# Side-chain edits to an antibody Fv against a YpoC-like protein

The target was a YpoC-like domain-containing protein from Bacillales, or possibly one domain of it: MPIDGKRFDKEALSPYFTDWETKRETIEALYAQKDKRAAEKMRDAVEMYERLLELGGVETDVRSGREVYRLSPLNGDERLEFVKAKLTSHYAYVQLDALFGEMKKKAARLAVRLK

The starting antibody Fv was: VH: EVQLVQSGAEVKKPGESLKISCQAFGYTSTSLRMEWIRQMPGQGLEWIGLILELVDFANYNENFKGQATLSADKSSSTAYLQWSSLKASDTAMYFCARPYSSYVTGYALEYWGQGTMVTVSS VL: DVVMTQTPLSLPVTPGEPASISCTSGQSLLDSLEGLFLHWYLQKPGQSPKLLIYKVSNRFSGVPDRFSGSGSGTDFTLKISRVEAEDVGVYFCSQYYYGILTFGQGTKLEIK

Predicted complex (target, then binder):
Amino acid sequence: MPIDGKRFDKEALSPYFTDWETKRETIEALYAQKDKRAAEKMRDAVEMYERLLELGGVETDVRSGREVYRLSPLNGDERLEFVKAKLTSHYAYVQLDALFGEMKKKAARLAVRLK
Amino acid sequence: EVQLVQSGAEVKKPGESLKISCQAFGYTSTSLRMEWIRQMPGQGLEWIGLILELVDFANYNENFKGQATLSADKSSSTAYLQWSSLKASDTAMYFCARPYSSYVTGYALEYWGQGTMVTVSS
Amino acid sequence: DVVMTQTPLSLPVTPGEPASISCTSGQSLLDSLEGLFLHWYLQKPGQSPKLLIYKVSNRFSGVPDRFSGSGSGTDFTLKISRVEAEDVGVYFCSQYYYGILTFGQGTKLEIK
Repeated sequence: MPIDGKRFDKEALSPYFTDWETKRETIEALYAQKDKRAAEKMRDAVEMYERLLELGGVETDVRSGREVYRLSPLNGDERLEFVKAKLTSHYAYVQLDALFGEMKKKAARLAVRLK
Repeated sequence: EVQLVQSGAEVKKPGESLKISCQAFGYTSTSLRMEWIRQMPGQGLEWIGLILELVDFANYNENFKGQATLSADKSSSTAYLQWSSLKASDTAMYFCARPYSSYVTGYALEYWGQGTMVTVSS
Repeated sequence: DVVMTQTPLSLPVTPGEPASISCTSGQSLLDSLEGLFLHWYLQKPGQSPKLLIYKVSNRFSGVPDRFSGSGSGTDFTLKISRVEAEDVGVYFCSQYYYGILTFGQGTKLEIK
């Protein structure tokens, strides 16, 4: 169900996380079968993850003074680089799943904090 | 203010190996991520590879697989480039580089080391 | 594999005149954020490269506003509205795509 609204509202972000949950079992099965379509599906999921980063916007990290995406998990940039470089490996799926889960938790915390 | 300081120039003979270092200073990141680029005299920039210390992973330019090895030591904030069995055509300036604001800036290389000149001659 | 082609490879310019450098990707990346990871660097004689423009059009800190970047799809342009003597050097475009960094061949900008 598409959700319009504010940046961190559950209605705005939930469809992305639900879509990941719907697709992740298929992707895992494709890896288990050594089916090359796993990498294609993972690329689509990476694009969805990146759209979530954009939706969350940027903030200045107080410790480093640099800009980071608000929804980016801890060390998310390097972890995403690994995912993109190793799309043929099941380890990329495990990492992307962790990134989605951590992003979901971070979004929930920000929705409460920013109300 | 991040600063990347590379090891000094080296003169090598064909068949010898190379190990050069790049030490990061002024860095508050929890990981050591480094790109390596070389430049033959009068030529353009060639990407060698990327080390992602956090996940213990290196990705290489296909042309340099089997020759280049990237590693990192977080405790000393130092990245290393090793090159096996040097040829005269490996004579080049070798740079380390990295972003500071990674994904947000598209991994643009904001910081560069001063370069390490490696000369391979008989 | 993404191939980055720069034109021209040599660019003599009279001081005060505009300059334009083209960078063409061998493959369009419009449908991904990776297509925006197109950057420009300047390597002045005897120096390490320095970042000028990141993500197509964003000037890096300290870069004069006479430098601008634009483009989309496969075609990207760096413009210098009025070339100054300090702008001499080699200009590189680069793209970062799915763990692979690729540079254009370089454009040598010279005064004359």

The site was largely helical and rich in acidic residues, including the target's Glu50, Asp77, Glu78 and Glu81. It also offered basic side chains at Arg43, Arg66 and Lys84, and packing surfaces at Leu53, Tyr69 and Phe82. Every structure was computed, and every statement about binding rested on scoring those predicted interfaces, with nothing measured.

Numbering is sequential along each chain. Binder residues are marked heavy-chain or light-chain, and unmarked residues belong to the target. Each step was made on, and compared with, the best design so far, called the baseline.

1. Heavy-chain L52W was paired with light-chain L33M. The heavy-chain leucine had rested against Glu81 and Phe82, and the light-chain leucine against Glu50 and Glu54. The pair ranked far worse and was dropped. No reliable complex was predicted, so there were no new contacts to explain the result.

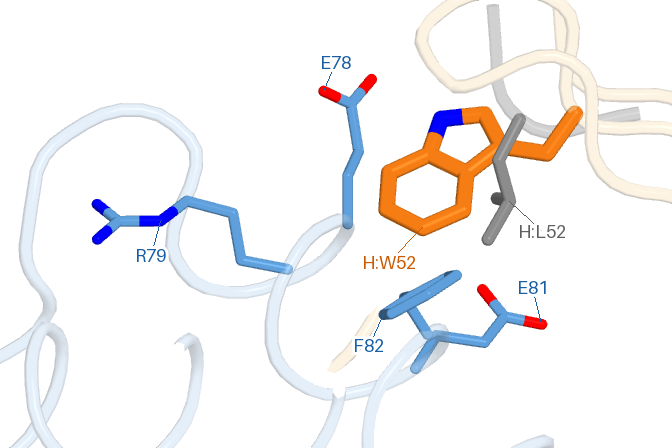
Heavy-chain L52W is shown with the old side chain gray, the new one orange, and target Glu78, Arg79, Glu81 and Phe82 blue. Dashes in these pictures mark polar contacts in a single prediction; the text follows the consensus of the predictions, so the two can differ.

2. Light-chain Y97Q and Y98E replaced adjacent tyrosines, the first hydrogen-bonded to Arg43 and the second lying against Arg43, Lys84 and Leu87. Predicted binding was essentially unchanged, and the baseline stood. The glutamine made no consistent contact, while the glutamate formed a salt bridge with Arg43 and still touched Lys84. The charge pair may have offset the lost hydrogen bond and packing.

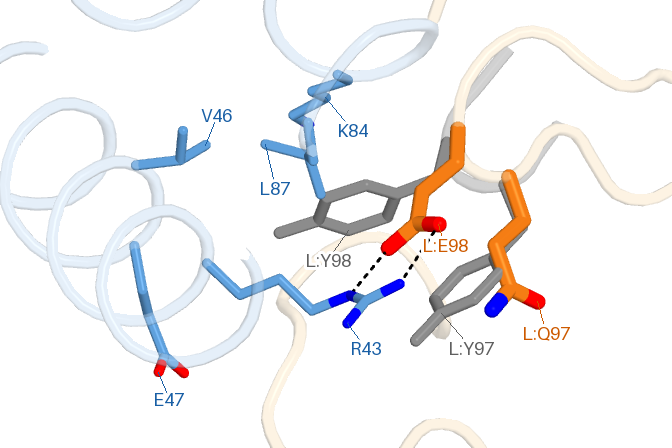
Light-chain Y97Q and Y98E are shown with target Arg43, Lys84 and Leu87.

3. Heavy-chain L54R and S101K introduced positive charges where leucine had contacted Asn75 and serine had grazed Arg66 and Glu67. Together they were predicted to weaken binding greatly and were not kept. The binder could not be placed reliably, leaving the cause unknown, but adding positive charge evidently did not suffice for this acidic site.

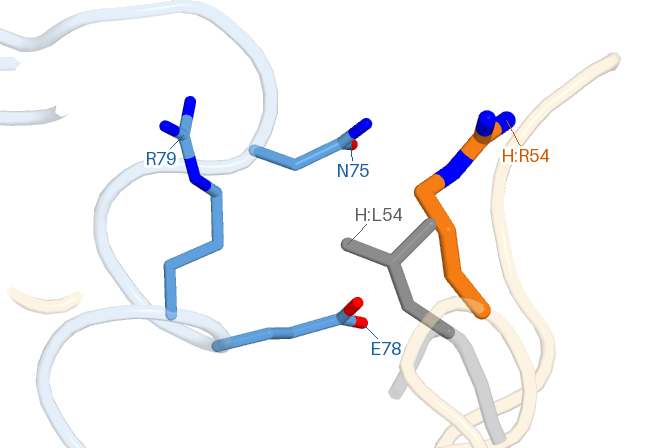
Heavy-chain L54R is shown with target Asn75, Glu78 and Arg79.

4. Heavy-chain L52T shortened the leucine against Glu81 and Phe82, and heavy-chain N59D put an acid in place of an asparagine that brushed Ala85. The design ranked far below the baseline and was discarded. It gave no dependable complex. Both larger and smaller replacements of heavy-chain Leu52 had now fared badly, suggesting a close fit, although neither was tested alone.

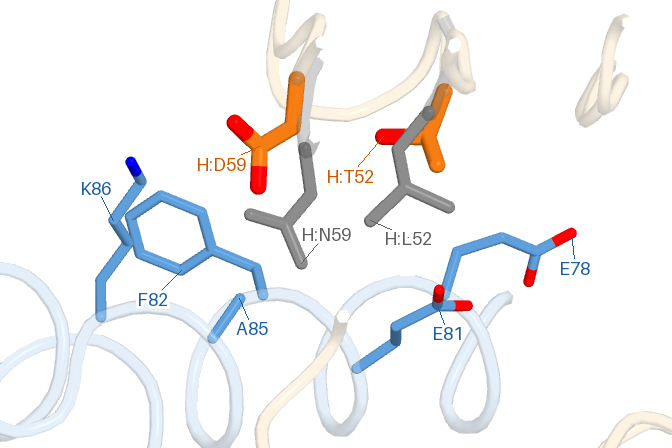
Heavy-chain L52T and N59D are shown with target Glu81, Phe82 and Ala85.

5. Heavy-chain S102N altered a serine touching Asp77, while light-chain L33F replaced the leucine against Glu50 and Glu54. These edits were predicted to strengthen binding and entered the baseline. The asparagine stayed against Asp77, and the phenylalanine lay on Glu50 and Arg51. Its flat ring plausibly covered the aliphatic stems of these charged helix residues better, though either edit could have contributed.

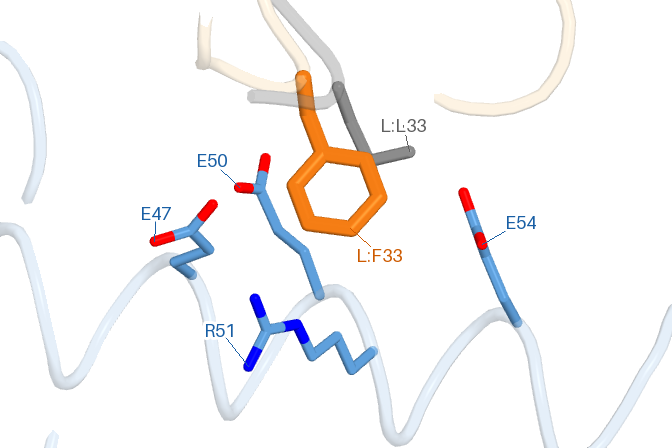
Light-chain L33F is shown with target Glu50, Arg51 and Glu54.

6. Heavy-chain F57W and Y103W enlarged two aromatic residues. The phenylalanine had contacted Phe82, Ala85 and Lys86; the tyrosine had sat among Leu53, Tyr69, Asp77 and Leu80 and hydrogen-bonded to Glu50. The change was expected to hurt severely, so the baseline remained. No trustworthy binding geometry emerged. One or both tryptophans may have been too bulky.

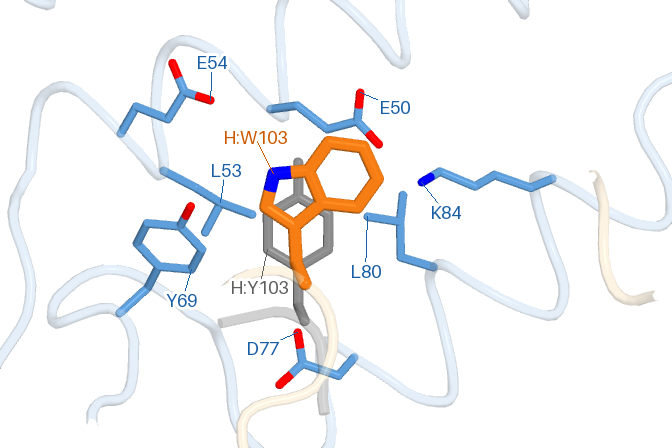
Heavy-chain Y103W is shown with target Glu50, Leu53, Tyr69, Asp77 and Leu80.

7. Heavy-chain V55F replaced a valine that touched only Phe82, and light-chain Y96K replaced a tyrosine hydrogen-bonded to Glu81. The design ranked better and became the baseline. The phenylalanine kept Phe82 and also reached Arg79, Tyr91 and Gln95, while the lysine formed a salt bridge with Glu81. Broader packing, charge pairing or both probably outweighed the hydrogen bonds lost at heavy-chain Tyr100.

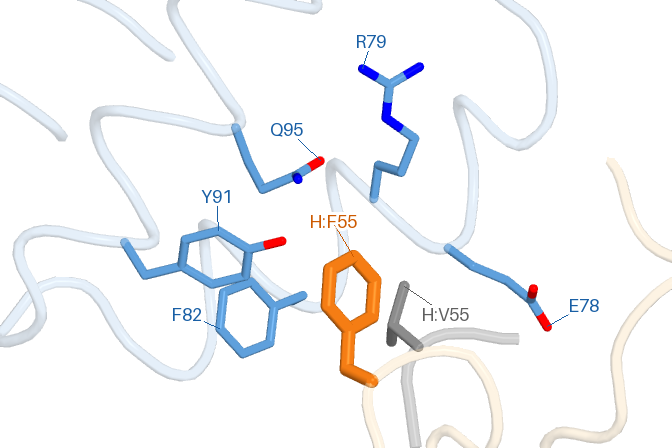
Heavy-chain V55F is shown with target Arg79, Phe82, Tyr91 and Gln95.

8. Light-chain D31Y changed an aspartate that skimmed Glu47, and light-chain Y98F removed the hydroxyl from the ring against Arg43, Lys84 and Leu87. The ranking hardly moved, and neither edit was retained. The new tyrosine remained peripheral, while the phenylalanine preserved the earlier packing and added Val46. The hydroxyl therefore seemed dispensable in this setting.

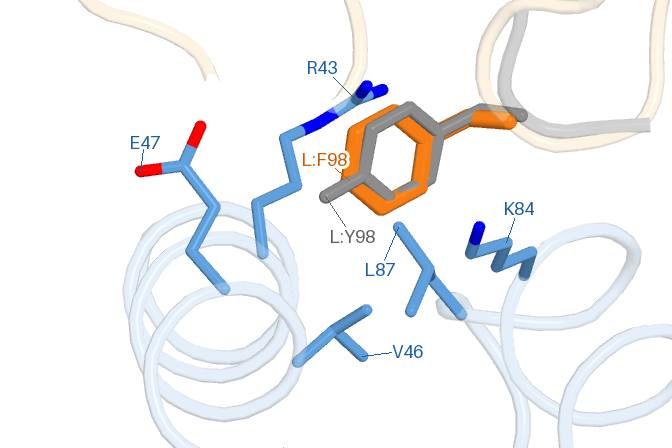
Light-chain Y98F is shown with target Arg43, Val46, Lys84 and Leu87.

9. Heavy-chain N102G and Y107W were combined with light-chain F33Y. The asparagine's backbone had hydrogen-bonded to Asp77, the tyrosine had contacted Glu81, and the phenylalanine had covered Glu50, Arg51 and Glu54. The set was expected neither to help nor to hurt and was left out. Glycine scarcely reached Asp77, tryptophan met Asp77 and Glu81, and the light-chain ring kept its partners. Small gains and losses may have cancelled.

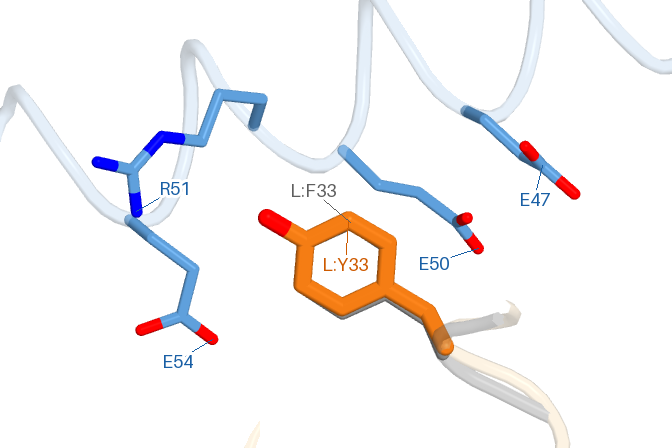
Light-chain F33Y is shown with target Glu50, Arg51 and Glu54.

10. Heavy-chain Y100H and L109F accompanied light-chain F37R. The tyrosine had leaned on Ser64 and Arg66, the leucine had lacked a stable target contact, and the phenylalanine had only brushed Glu50 and Lys84. The combination was predicted to strengthen binding and was carried forward. Histidine hydrogen-bonded to Arg66, and arginine formed a salt bridge with Glu50 despite lying near the positive Lys84. Heavy-chain Tyr103 switched its hydrogen bond from Glu50 to Ser72. The new polar pairings were the likeliest cause, since heavy-chain Phe109 still did not engage the target.

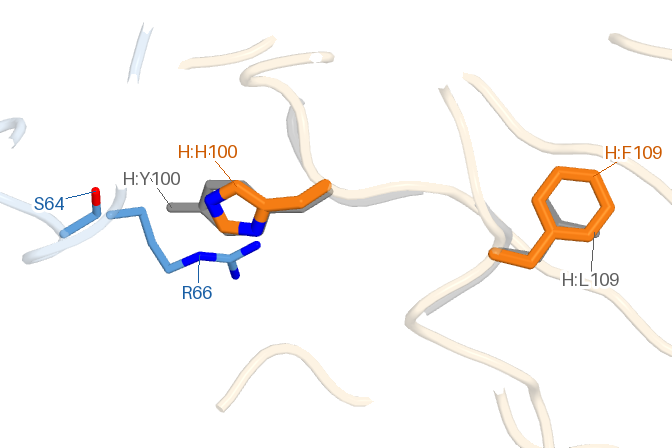
Heavy-chain Y100H and L109F are shown with target Ser64 and Arg66.

11. Heavy-chain S29Q was made with light-chain S32N and E34Y. The serines had lightly touched Asn75 and Glu47, respectively, and the glutamate had formed a salt bridge with Lys84 while sitting near Glu50. This variant ranked far worse and was set aside. Neither amide held a contact, and the tyrosine hydrogen-bonded to Glu47 instead of engaging Lys84. Losing the salt bridge probably cost more than was gained by relieving repulsion from Glu50.

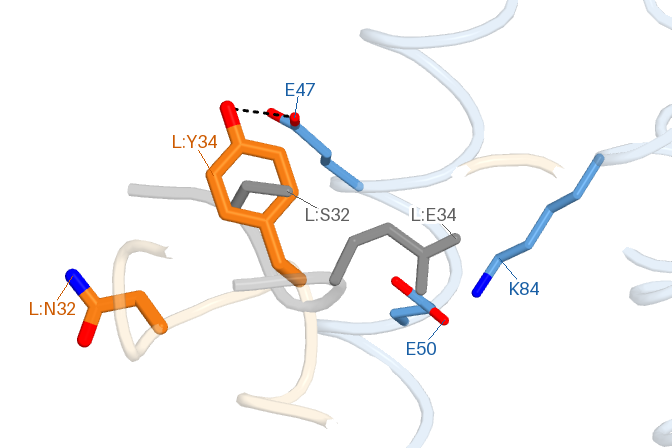
Light-chain E34Y and S32N are shown with target Glu47, Glu50 and Lys84.

12. Light-chain F33W enlarged the ring spanning Glu47, Glu50, Arg51 and Glu54, and light-chain G99K replaced a glycine in marginal contact with Lys84 and Ala85. Binding was predicted to weaken, and the baseline was kept. Lysine reached Ala85, but tryptophan retained only Glu50 and Glu54, and its backbone lost a hydrogen bond to Glu47. The larger ring apparently fitted this helix face less well, although the lysine may have shared the blame.

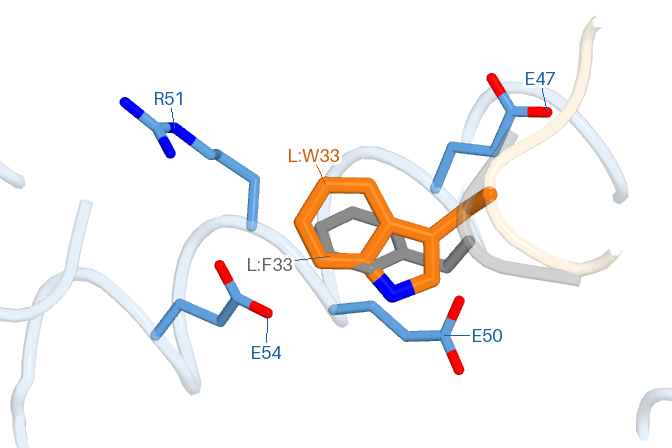
Light-chain F33W is shown with target Glu47, Glu50, Arg51 and Glu54.

13. Heavy-chain F55S and F57Y were joined by light-chain E34I. Both phenylalanines had packed against Phe82 and its neighbours, and the glutamate had paired with Lys84. Expected to hurt greatly, the edits were rejected. Serine kept only Phe82, tyrosine lost Ala85, and isoleucine made no lasting contact. Reduced packing and the missing salt bridge were both plausible causes, consistent with steps 7 and 11.

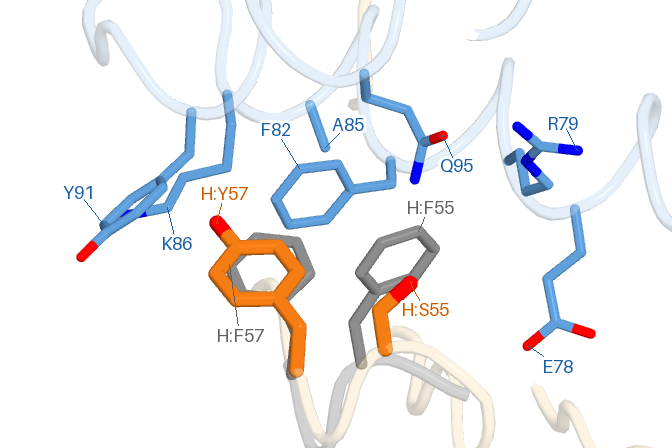
Heavy-chain F55S and F57Y are shown with target Arg79, Phe82, Ala85, Lys86, Tyr91 and Gln95.

14. Heavy-chain Y103F removed the hydroxyl from a tyrosine hydrogen-bonded to Ser72. Light-chain Y98P replaced a tyrosine that bonded to the Arg43 backbone and covered Arg43, Val46, Lys84 and Leu87. The result ranked far worse and was not adopted. The binder shifted on the target, with phenylalanine keeping much of its packing but losing Ser72, and proline holding no contact. Because glutamate and phenylalanine had been tolerated at light-chain position 98, the cause was more likely proline's short reach or constrained backbone, the missing heavy-chain hydroxyl, or both, than a strict need for the light-chain tyrosine.

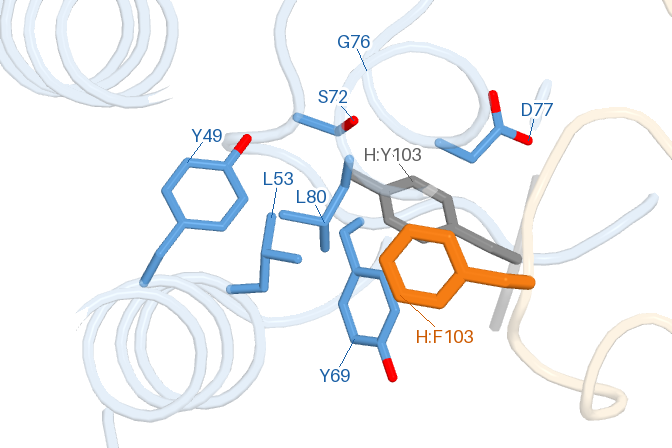
Heavy-chain Y103F is shown with target Leu53, Tyr69, Ser72, Asp77 and Leu80.

The best design came from step 10 and ranked far better than the start, with a confidently predicted interface. It carried heavy-chain V55F, Y100H, S102N and L109F, and light-chain L33F, F37R and Y96K.

Its sequence was: VH: EVQLVQSGAEVKKPGESLKISCQAFGYTSTSLRMEWIRQMPGQGLEWIGLILELFDFANYNENFKGQATLSADKSSSTAYLQWSSLKASDTAMYFCARPHSNYVTGYAFEYWGQGTMVTVSS VL: DVVMTQTPLSLPVTPGEPASISCTSGQSLLDSFEGLRLHWYLQKPGQSPKLLIYKVSNRFSGVPDRFSGSGSGTDFTLKISRVEAEDVGVYFCSQKYYGILTFGQGTKLEIK

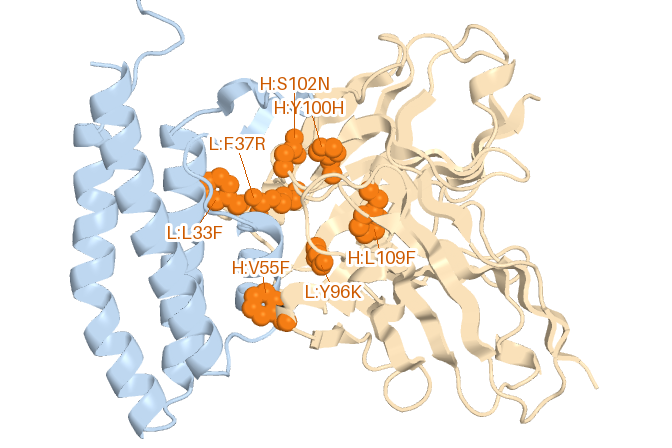
The final complex is shown with the target pale blue, the binder pale orange, and side chains differing from the start as orange spheres.

Since edits always came in groups, the preferences at single positions remained inferences. The predictions favored hydrophobic packing around Phe82 from heavy-chain Leu52, Phe55 and Phe57, and heavy-chain Tyr103 seated among Leu53, Tyr69 and Asp77 with its hydroxyl intact. They accepted phenylalanine or tyrosine at light-chain positions 33 and 98, and also glutamate at the latter. Around this packing they favored specific polar partners: heavy-chain Arg33 and light-chain Lys96 for Glu81, light-chain Arg37 for Glu50, light-chain Glu34 for Lys84, and heavy-chain His100 and Glu110 for Arg66. They disfavored designs that replaced heavy-chain Leu52, Phe57 or Tyr103, reduced heavy-chain Phe55 to serine, or put positive charges at heavy-chain positions 54 and 101 together. Designs that lost light-chain Glu34, or carried light-chain Trp33 or Pro98, were likewise predicted to bind less well.